The target is a beta-lactamase-related domain-containing protein from Hyphomicrobiales, and the sequence here may be just one domain of it. Its binding site is made mostly of loops and strands, with aromatic and other nonpolar side chains alongside charged ones.

Target sequence: MPILDFMTGNAIAGVLQRGERGRRYQAILNGLTPLELQNVRAALDAKISRDDIHTAGWMPGNDWNNTPFQPIFDGPAQHDFSWSGLMFGLMVLEAFERHPDDWLTGKFEVNGVDIGSRTYWRRRY

Starting design, an 85-residue minibinder: SYVEVEQNDDGNIVVVIEPDAKEVYILIAAMNEDGEVVKGILQEAKGDVDVVAPGLKPGHYTVKILIVDKETGLQEIDVIEFDLN

Predicted structure:
């Protein structure tokens, strides 16, 4: 289902297919084995199913070791923390696009501090 | 729920919220006249709350407020146009 921007109401469309983000997405797909990719997708699908509101930067937790997400850091992100975060965010976007429900997205602060990643929530209005 | 946008004595946008639900998530986004989202706030609340959105310059804003009932998941949305002086 299309993800909608909360403020504008516009669909977040074609992000994974175009430009720099499209190239990064392809790098992820090419840099992971089919099993690693399946594990990333399954882990994200499970996390999305647990709650109605999700913030991308908080989904993997503080330590990627022994998680399905570690191969992103080790492979396509070349052990770069910033690239890992950007690539992880694209996989999160992919997971919400794949989801059968309607999702909205935005960027928010908590207690005056920028979260630094997108928040997604299931539309229920 | 009751929602209003005002300007406080410090000159900041304040979103005044009196939720119907006991415990809520509050999501606020402000868009300027150029169509840019210049402020987004996520906050939890138990009861009435004033949410301050500091650091915005004078101008016209579209403010979207989403209130999510933590218990039921039901959501309310308000869209308020506001002139910050």
């Amino acid at each position: 289902m299309p993800i909608l921007d909360f403020m504008t109401g516009n669909a977040i469309a074609g992000v994974l297919q175009r430009g720099e983000r499209g190239r990064r997405y392809q790098a992820i797909l090419n840099g992971l084995t089919p099993l690693e990719l399946q594990n990333v997708r399954a882990a994200l699908d499970a996390k999305i199913s647990r709650d109605d509101i999700h913030t991308a930067g908080w989904m993997p937790g503080n330590d990627w070791n022994n998680t399905p997400f570690q191969p992103i850091f080790d492979g396509p992100a070349q052990h770069d923390f910033s690239w890992s975060g950007l690539m992880f965010g694209l996989m999160v976007l992919e997971a919400f696009e794949r989801h059968p429900d309607d999702w909205l997205t935005g960027k928010f602060e908590v207690n005056g501090v920028d979260i630094g990643s997108r928040t997604y929530w299931r539309r229920r209005y | 729920s009751y929602v209003e946008v005002e300007q406080n004595d410090d000159g900041n946008i304040v979103v005044v919220i009196e939720p119907d639900a006991k415990e809520v998530y509050i999501l606020i986004a402000a868009m300027n006249e150029d169509g840019e989202v210049v402020k987004g706030i996520l906050q939890e609340a138990k009861g009435d709350v004033d949410v301050v959105a500091p650091g915005l310059k004078p101008g016209h804003y579209t403010v979207k407020i989403l209130i999510v009932d933590k218990e039921t998941g039901l959501q309310e949305i308000d869209v308020i146009e506001f002139d910050l002086n």

Binder strands 3 and 6 cover the target's F6, M7 and W121. Strand 4 makes backbone hydrogen bonds with target E109, while strand 7 meets the target's C-terminal tail. All structures and binding changes described here come from computational prediction, with nothing measured in the lab.

## Candidate 1: L42→H/T62→V

Problem: Binder L42 rests against target F108 and V110 and shares a backbone hydrogen bond with E109. Binder T62 touches target M7. What does L42→H/T62→V do?

Solution: Predicted affinity falls below that of the starting design, and the binder cannot be placed reliably. Polar histidine may suit the nonpolar patch poorly, but either mutation could be responsible.

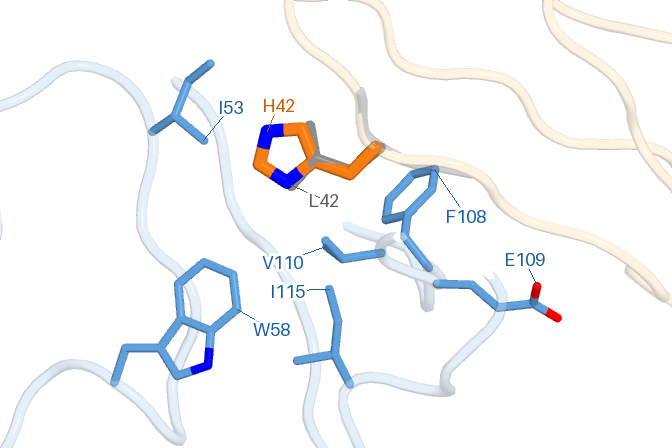
L42→H with the old side chain in gray, the new one in orange, and target residues including F108, E109 and V110 in blue. These views use one predicted model apiece and draw its polar contacts as dashes; the text goes by what most predictions agree on, which may be fewer bonds.

## Candidate 2: Q75→I

Problem: On binder strand 7, Q75 hydrogen-bonds to the target backbone at R122 and R124 and lies against R124 and Y125. How does Q75→I fare?

Solution: It is expected to hurt, and the binder's position becomes uncertain. Isoleucine has no side-chain amide, so lost hydrogen bonding to the target's tail is a likely cause.

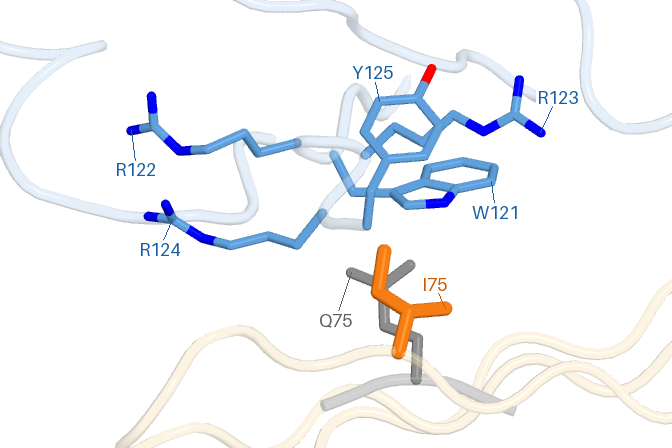
Q75→I beside target residues W121 through Y125.

## Candidate 3: K64→Y

Problem: K64, on binder strand 6, runs along target F6 and M7 and hydrogen-bonds to their backbone. What follows from K64→Y?

Solution: The modelled interaction gets weaker, with no dependable binding geometry. Lysine offers a flexible nonpolar stem tipped with a hydrogen-bond donor, and a rigid tyrosine ring probably cannot fill both roles in the same space.

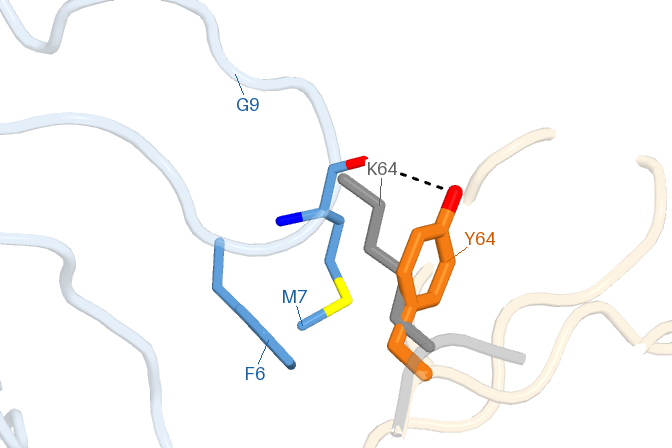
K64→Y with target F6, M7 and G9.

## Candidate 4: I77→L

Problem: Binder I77, on strand 7, contacts the rings of target F6 and Y125. Does I77→L, a swap between isomers, matter?

Solution: Predicted affinity rises sharply, and this candidate becomes the running best. L77 touches the same target residues, so the contacts alone do not explain the gain. Moving the branch point away from the backbone may let the side chain settle more snugly against the rings.

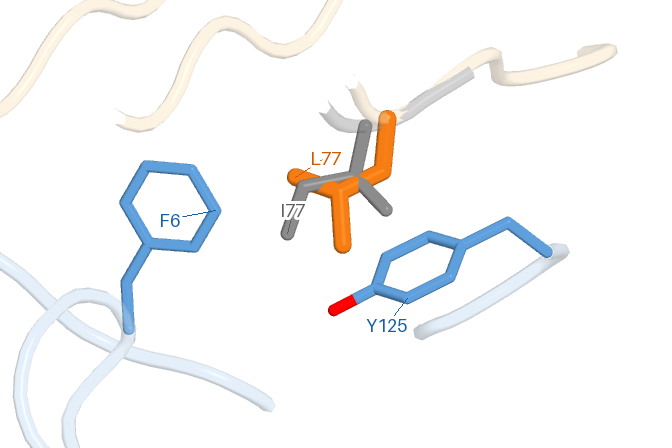
I77→L next to target F6 and Y125.

## Candidate 5: L42→F/K64→Y

Problem: Binder L42 meets target F108, V110 and the E109 backbone, while binder K64 holds target F6 and M7. What if both turn aromatic, in L42→F/K64→Y?

Solution: The pair is predicted to weaken binding greatly, and no trustworthy arrangement emerges. K64→Y is unfavorable by itself in the starting design and probably contributes here. The phenylalanine's share is unknown.

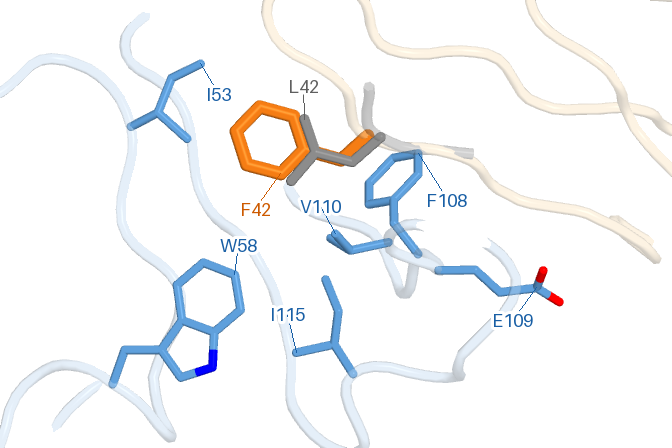
L42→F among target residues including W58, F108 and V110.

## Candidate 6: I41→F

Problem: I41, on binder strand 4, only grazes target F108 and E109. What comes of enlarging it with I41→F?

Solution: Predicted affinity falls steeply, leaving the binder without a clear placement. Side chains alternate sides along a strand, so this one likely points away from the face that binder L42 presents. A ring there might distort the strand that pairs with the target.

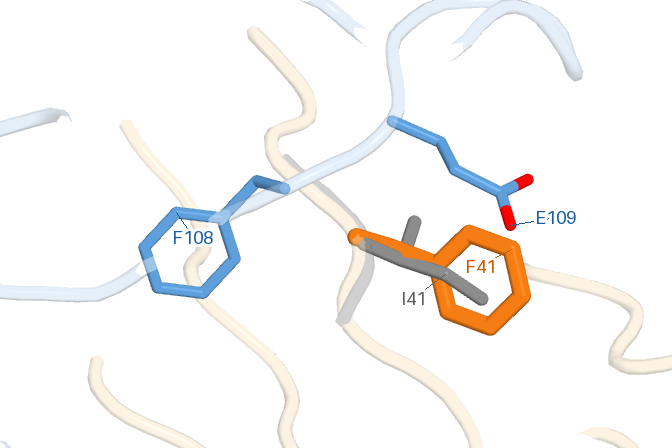
I41→F near target F108 and E109.

## Candidate 7: L27→F

Problem: In the running best, L27 on strand 3 sits against target I53, F108 and W121. How does this nonpolar cluster respond to L27→F?

Solution: The mutation is expected to reduce affinity. F27 keeps those partners and adds target F6, but binder M31 and T62 lose touch with target M7, and binder K64 loses its hydrogen bond to that residue's backbone. The larger ring seems to lever the neighboring surface away.

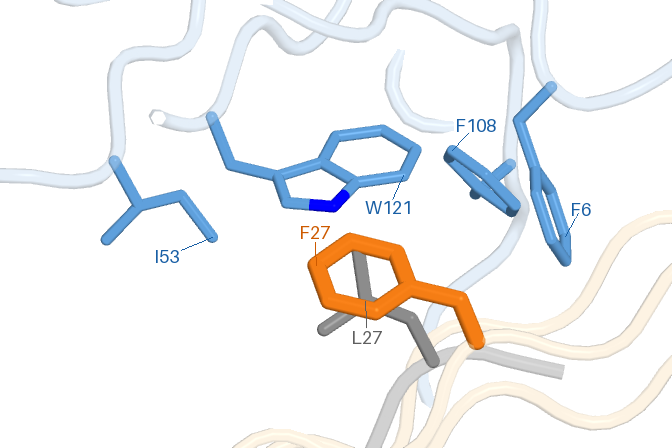
L27→F with target F6, I53, F108 and W121.

## Candidate 8: A30→Y

Problem: Binder A30, on strand 3, makes only glancing contact with target M7. What does the much bigger side chain of A30→Y bring?

Solution: The modelled interaction gets weaker. Y30 finds no lasting contact with the target. It probably points toward the binder's interior, where extra bulk could disturb the fold.

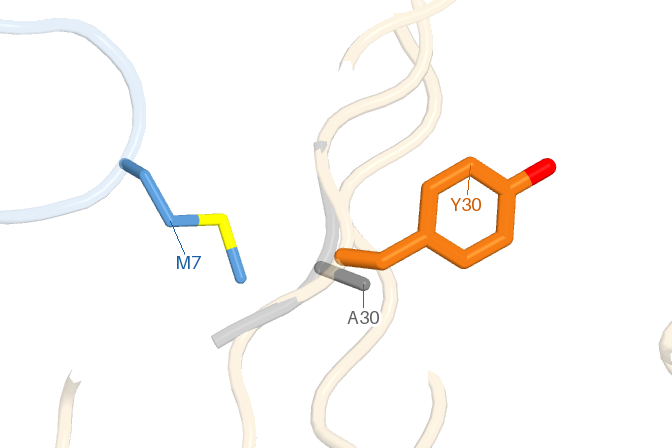
A30→Y and target M7.

## Candidate 9: G40→S

Problem: G40, on binder strand 4, pairs backbone to backbone with target E109. What happens when G40→S adds a small side chain?

Solution: Predicted affinity drops a long way, and the docking becomes unreliable. Serine can make the same backbone hydrogen bond in principle, which suggests that the position either lacks room or needs glycine's conformational freedom.

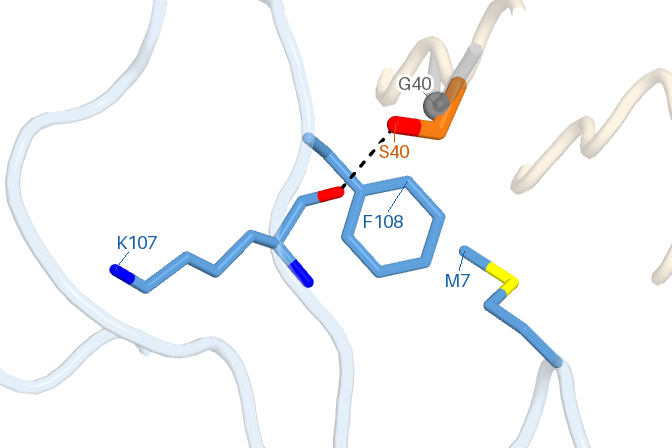
G40→S beside target M7, K107 and F108.

## Candidate 10: T62→I/V68→L

Problem: On binder strand 6, T62 touches target M7, while V68 has no consistent partner on the target. What is the effect of T62→I/V68→L?

Solution: Together they are predicted to strengthen binding, and both join L77 in the running best. Binder L68 now reaches target W121, whereas I62 no longer keeps contact with the target. The new nonpolar contact is a plausible reason, though neither mutation is tested alone.

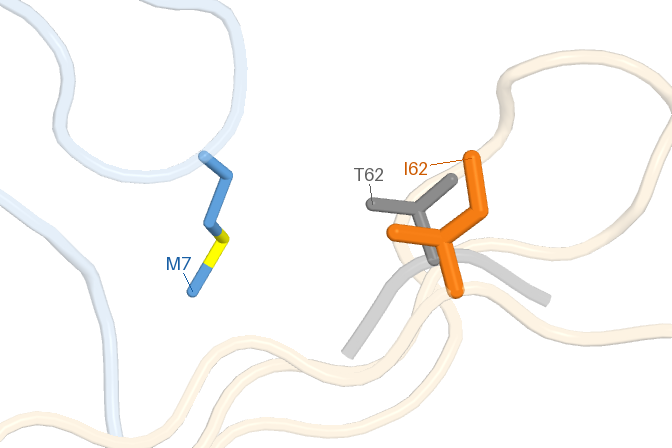
T62→I shown with target M7.

## Candidate 11: G40→F

Problem: Binder G40 still hydrogen-bonds to the backbone of target E109, with nonpolar target residues nearby. How does G40→F turn out?

Solution: It is expected to hurt badly, and the complex has no well-defined arrangement. Since small polar serine and large nonpolar phenylalanine both do poorly, the trouble is probably having a side chain at all.

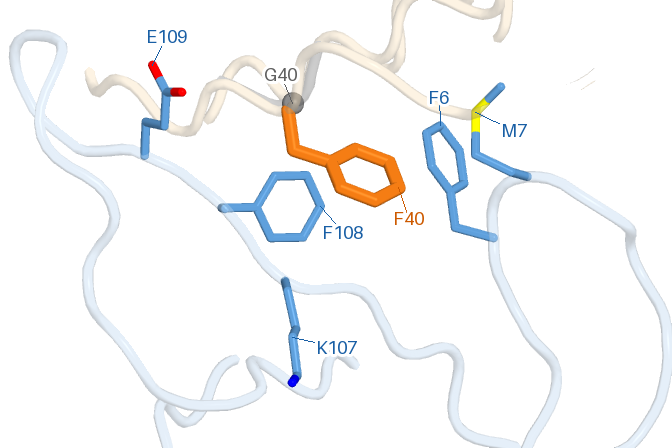
G40→F with target F6, M7, K107, F108 and E109.

## Candidate 12: I41→V/Q75→W

Problem: Binder I41 brushes target F108 and E109. Binder Q75 now leans on target R123 and R124 and hydrogen-bonds to the backbone of R122 and R124. Where does I41→V/Q75→W lead?

Solution: Predicted affinity falls. V41 stays marginal. W75 touches target L104 and R123 and keeps a bond to R122, but the backbone pairing with R124 disappears, even as binder L74 gains contact with that residue. The lost pairing may be the cost, although the valine cannot be ruled out.

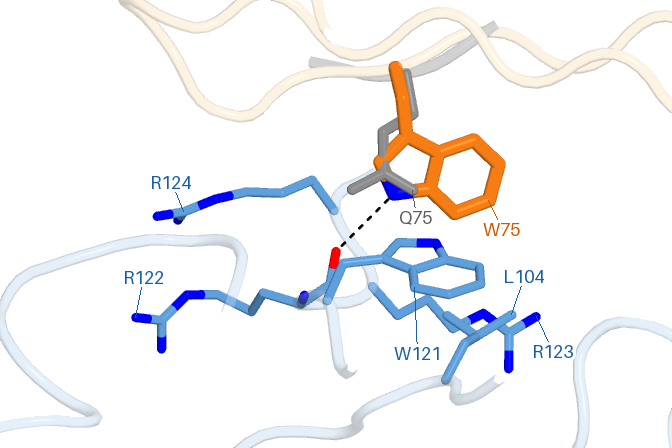
Q75→W near target L104 and W121 through R124.

## Candidate 13: A29→Q

Problem: A29, on binder strand 3, nestles against target F6 and M7. What does the longer, polar side chain of A29→Q do here?

Solution: It is expected to enhance affinity and enters the running best. Q29 keeps both partners and extends to target F108. Its methylene groups probably fill space that alanine leaves empty, a reminder that polar residues can contribute through shape.

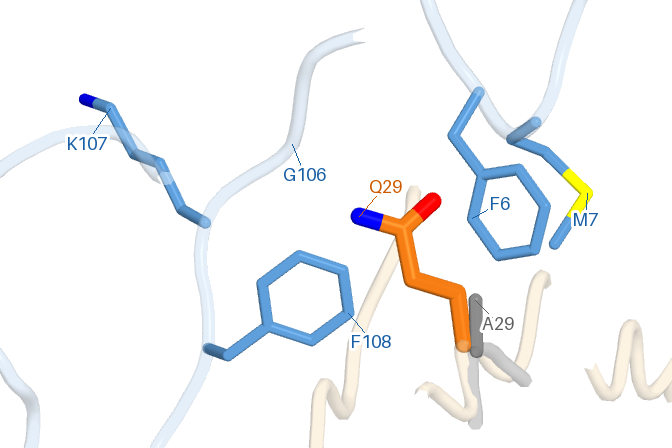
A29→Q among target residues including F6, M7 and F108.

## Candidate 14: G73→N

Problem: G73, on binder strand 7, just skims target D52 and R124. Does G73→N make a difference?

Solution: Predicted affinity is about the same, so the running best keeps glycine. N73 contacts target D52 and hydrogen-bonds to the backbone of R122. Those gains may be offset by the cost of pulling polar groups out of water.

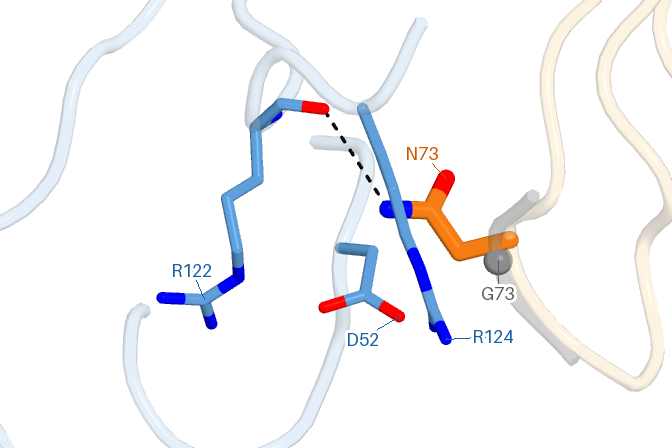
G73→N with target D52, R122 and R124.

## Candidate 15: M31→F

Problem: Binder M31, on strand 3, lies against another methionine, the target's M7. What is the result of M31→F?

Solution: The modelled interaction gets much weaker. F31 still touches target M7, but binder Q29 trades its packing against M7 for a hydrogen bond to that residue's backbone. The stiff ring may force a less favorable local fit.

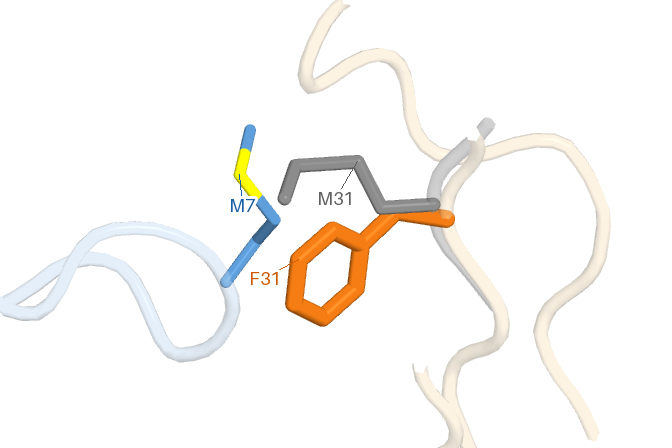
M31→F next to target M7.

## Candidate 16: G40→H/Q75→D

Problem: Binder G40 pairs with the backbone of target E109. Binder Q75 bonds to the target backbone at R122 and R124 and touches R124 and Y125. How does G40→H/Q75→D perform?

Solution: The combination is expected to reduce affinity severely, and the binder's placement is unresolved. Losing glycine could be enough, given the earlier mutations there. Aspartate might seem to suit the nearby arginines, but its charged side chain cannot donate hydrogen bonds as glutamine does.

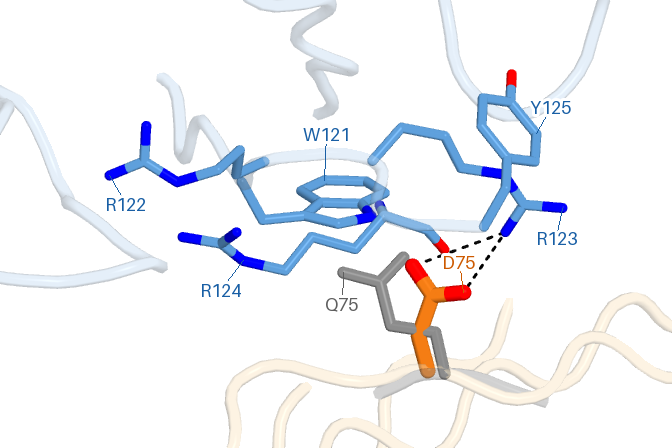
Q75→D alongside target W121 through Y125.

## Candidate 17: M31→L

Problem: Binder M31 contacts target M7, and leucine is nonpolar and close to methionine in size. What about M31→L?

Solution: Predicted affinity falls heavily. L31 still meets target M7, and binder Q29 gains a hydrogen bond to the M7 backbone, so the contacts do not account for the drop. Taken with the phenylalanine result, it suggests that methionine's flexible, unbranched shape matters.

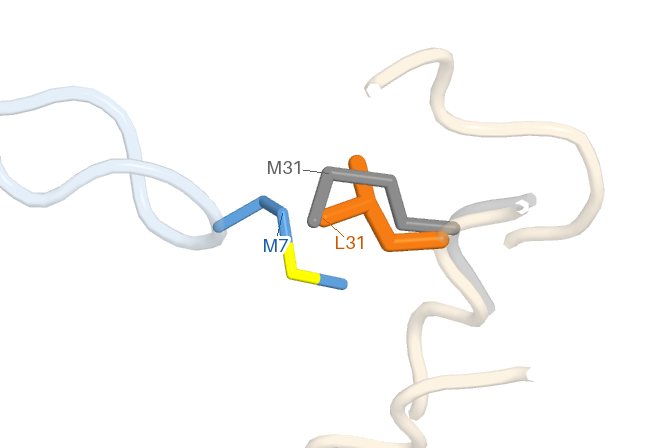
M31→L beside target M7.

## Candidate 18: L66→H

Problem: L66, on binder strand 6, sits among the rings of target F6, W121 and Y125. What changes with L66→H?

Solution: The mutation is predicted to weaken binding. H66 retains target F6 and hydrogen-bonds to W121, but gives up close packing with W121 and Y125. Binder Q29 again picks up a bond to the target's M7 backbone. The new hydrogen bonds apparently do not repay the lost nonpolar contact.

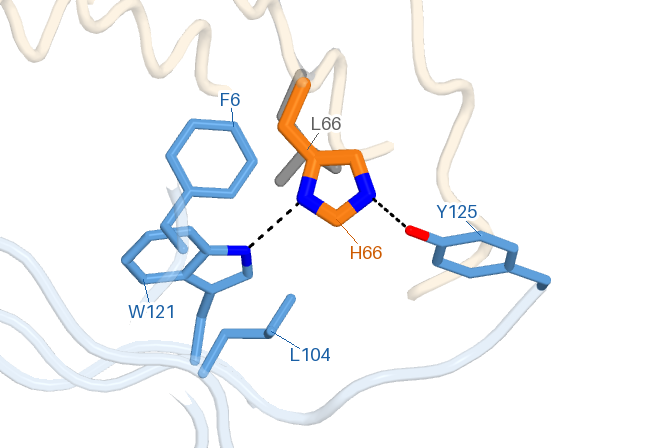
L66→H with target F6, L104, W121 and Y125.

## The final design

The overall best is candidate 13, which carries A29→Q/T62→I/V68→L/I77→L. Its interface is modelled with confidence, and its predicted binding is far stronger than that of the starting design.

Final sequence: SYVEVEQNDDGNIVVVIEPDAKEVYILIQAMNEDGEVVKGILQEAKGDVDVVAPGLKPGHYIVKILILDKETGLQELDVIEFDLN

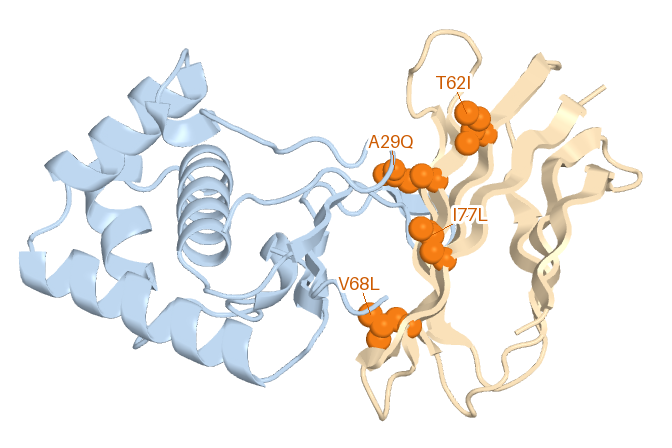
The whole final complex, with the target in pale blue, the binder in pale orange, and side chains that differ from the start as orange spheres.

## What this target wants

The predictions favor a binder sheet that meets the target's aromatic residues with aliphatic side chains. Leucine does better than phenylalanine at binder position 27, better than histidine at 66, and far better than isoleucine at 77. Binder L42 covers target W58, F108 and V110, and binder L68 reaches target W121, though both positions are changed only in paired mutations.

Around target F6 and M7, long flexible side chains are preferred: binder Q29, M31 and K64. The favored design also holds the target's backbone, with binder G40 and L42 pairing with target E109, and binder Q75 bonding to target R122 and R124. Binder K39 forms a salt bridge with target E109, but its value is untested.

The predictions argue against any side chain at binder position 40, aromatic bulk at 30, 41 or 64, and replacing M31 or Q75. They also give little reason to chase an extra contact or hydrogen bond when it disturbs the fit already in place.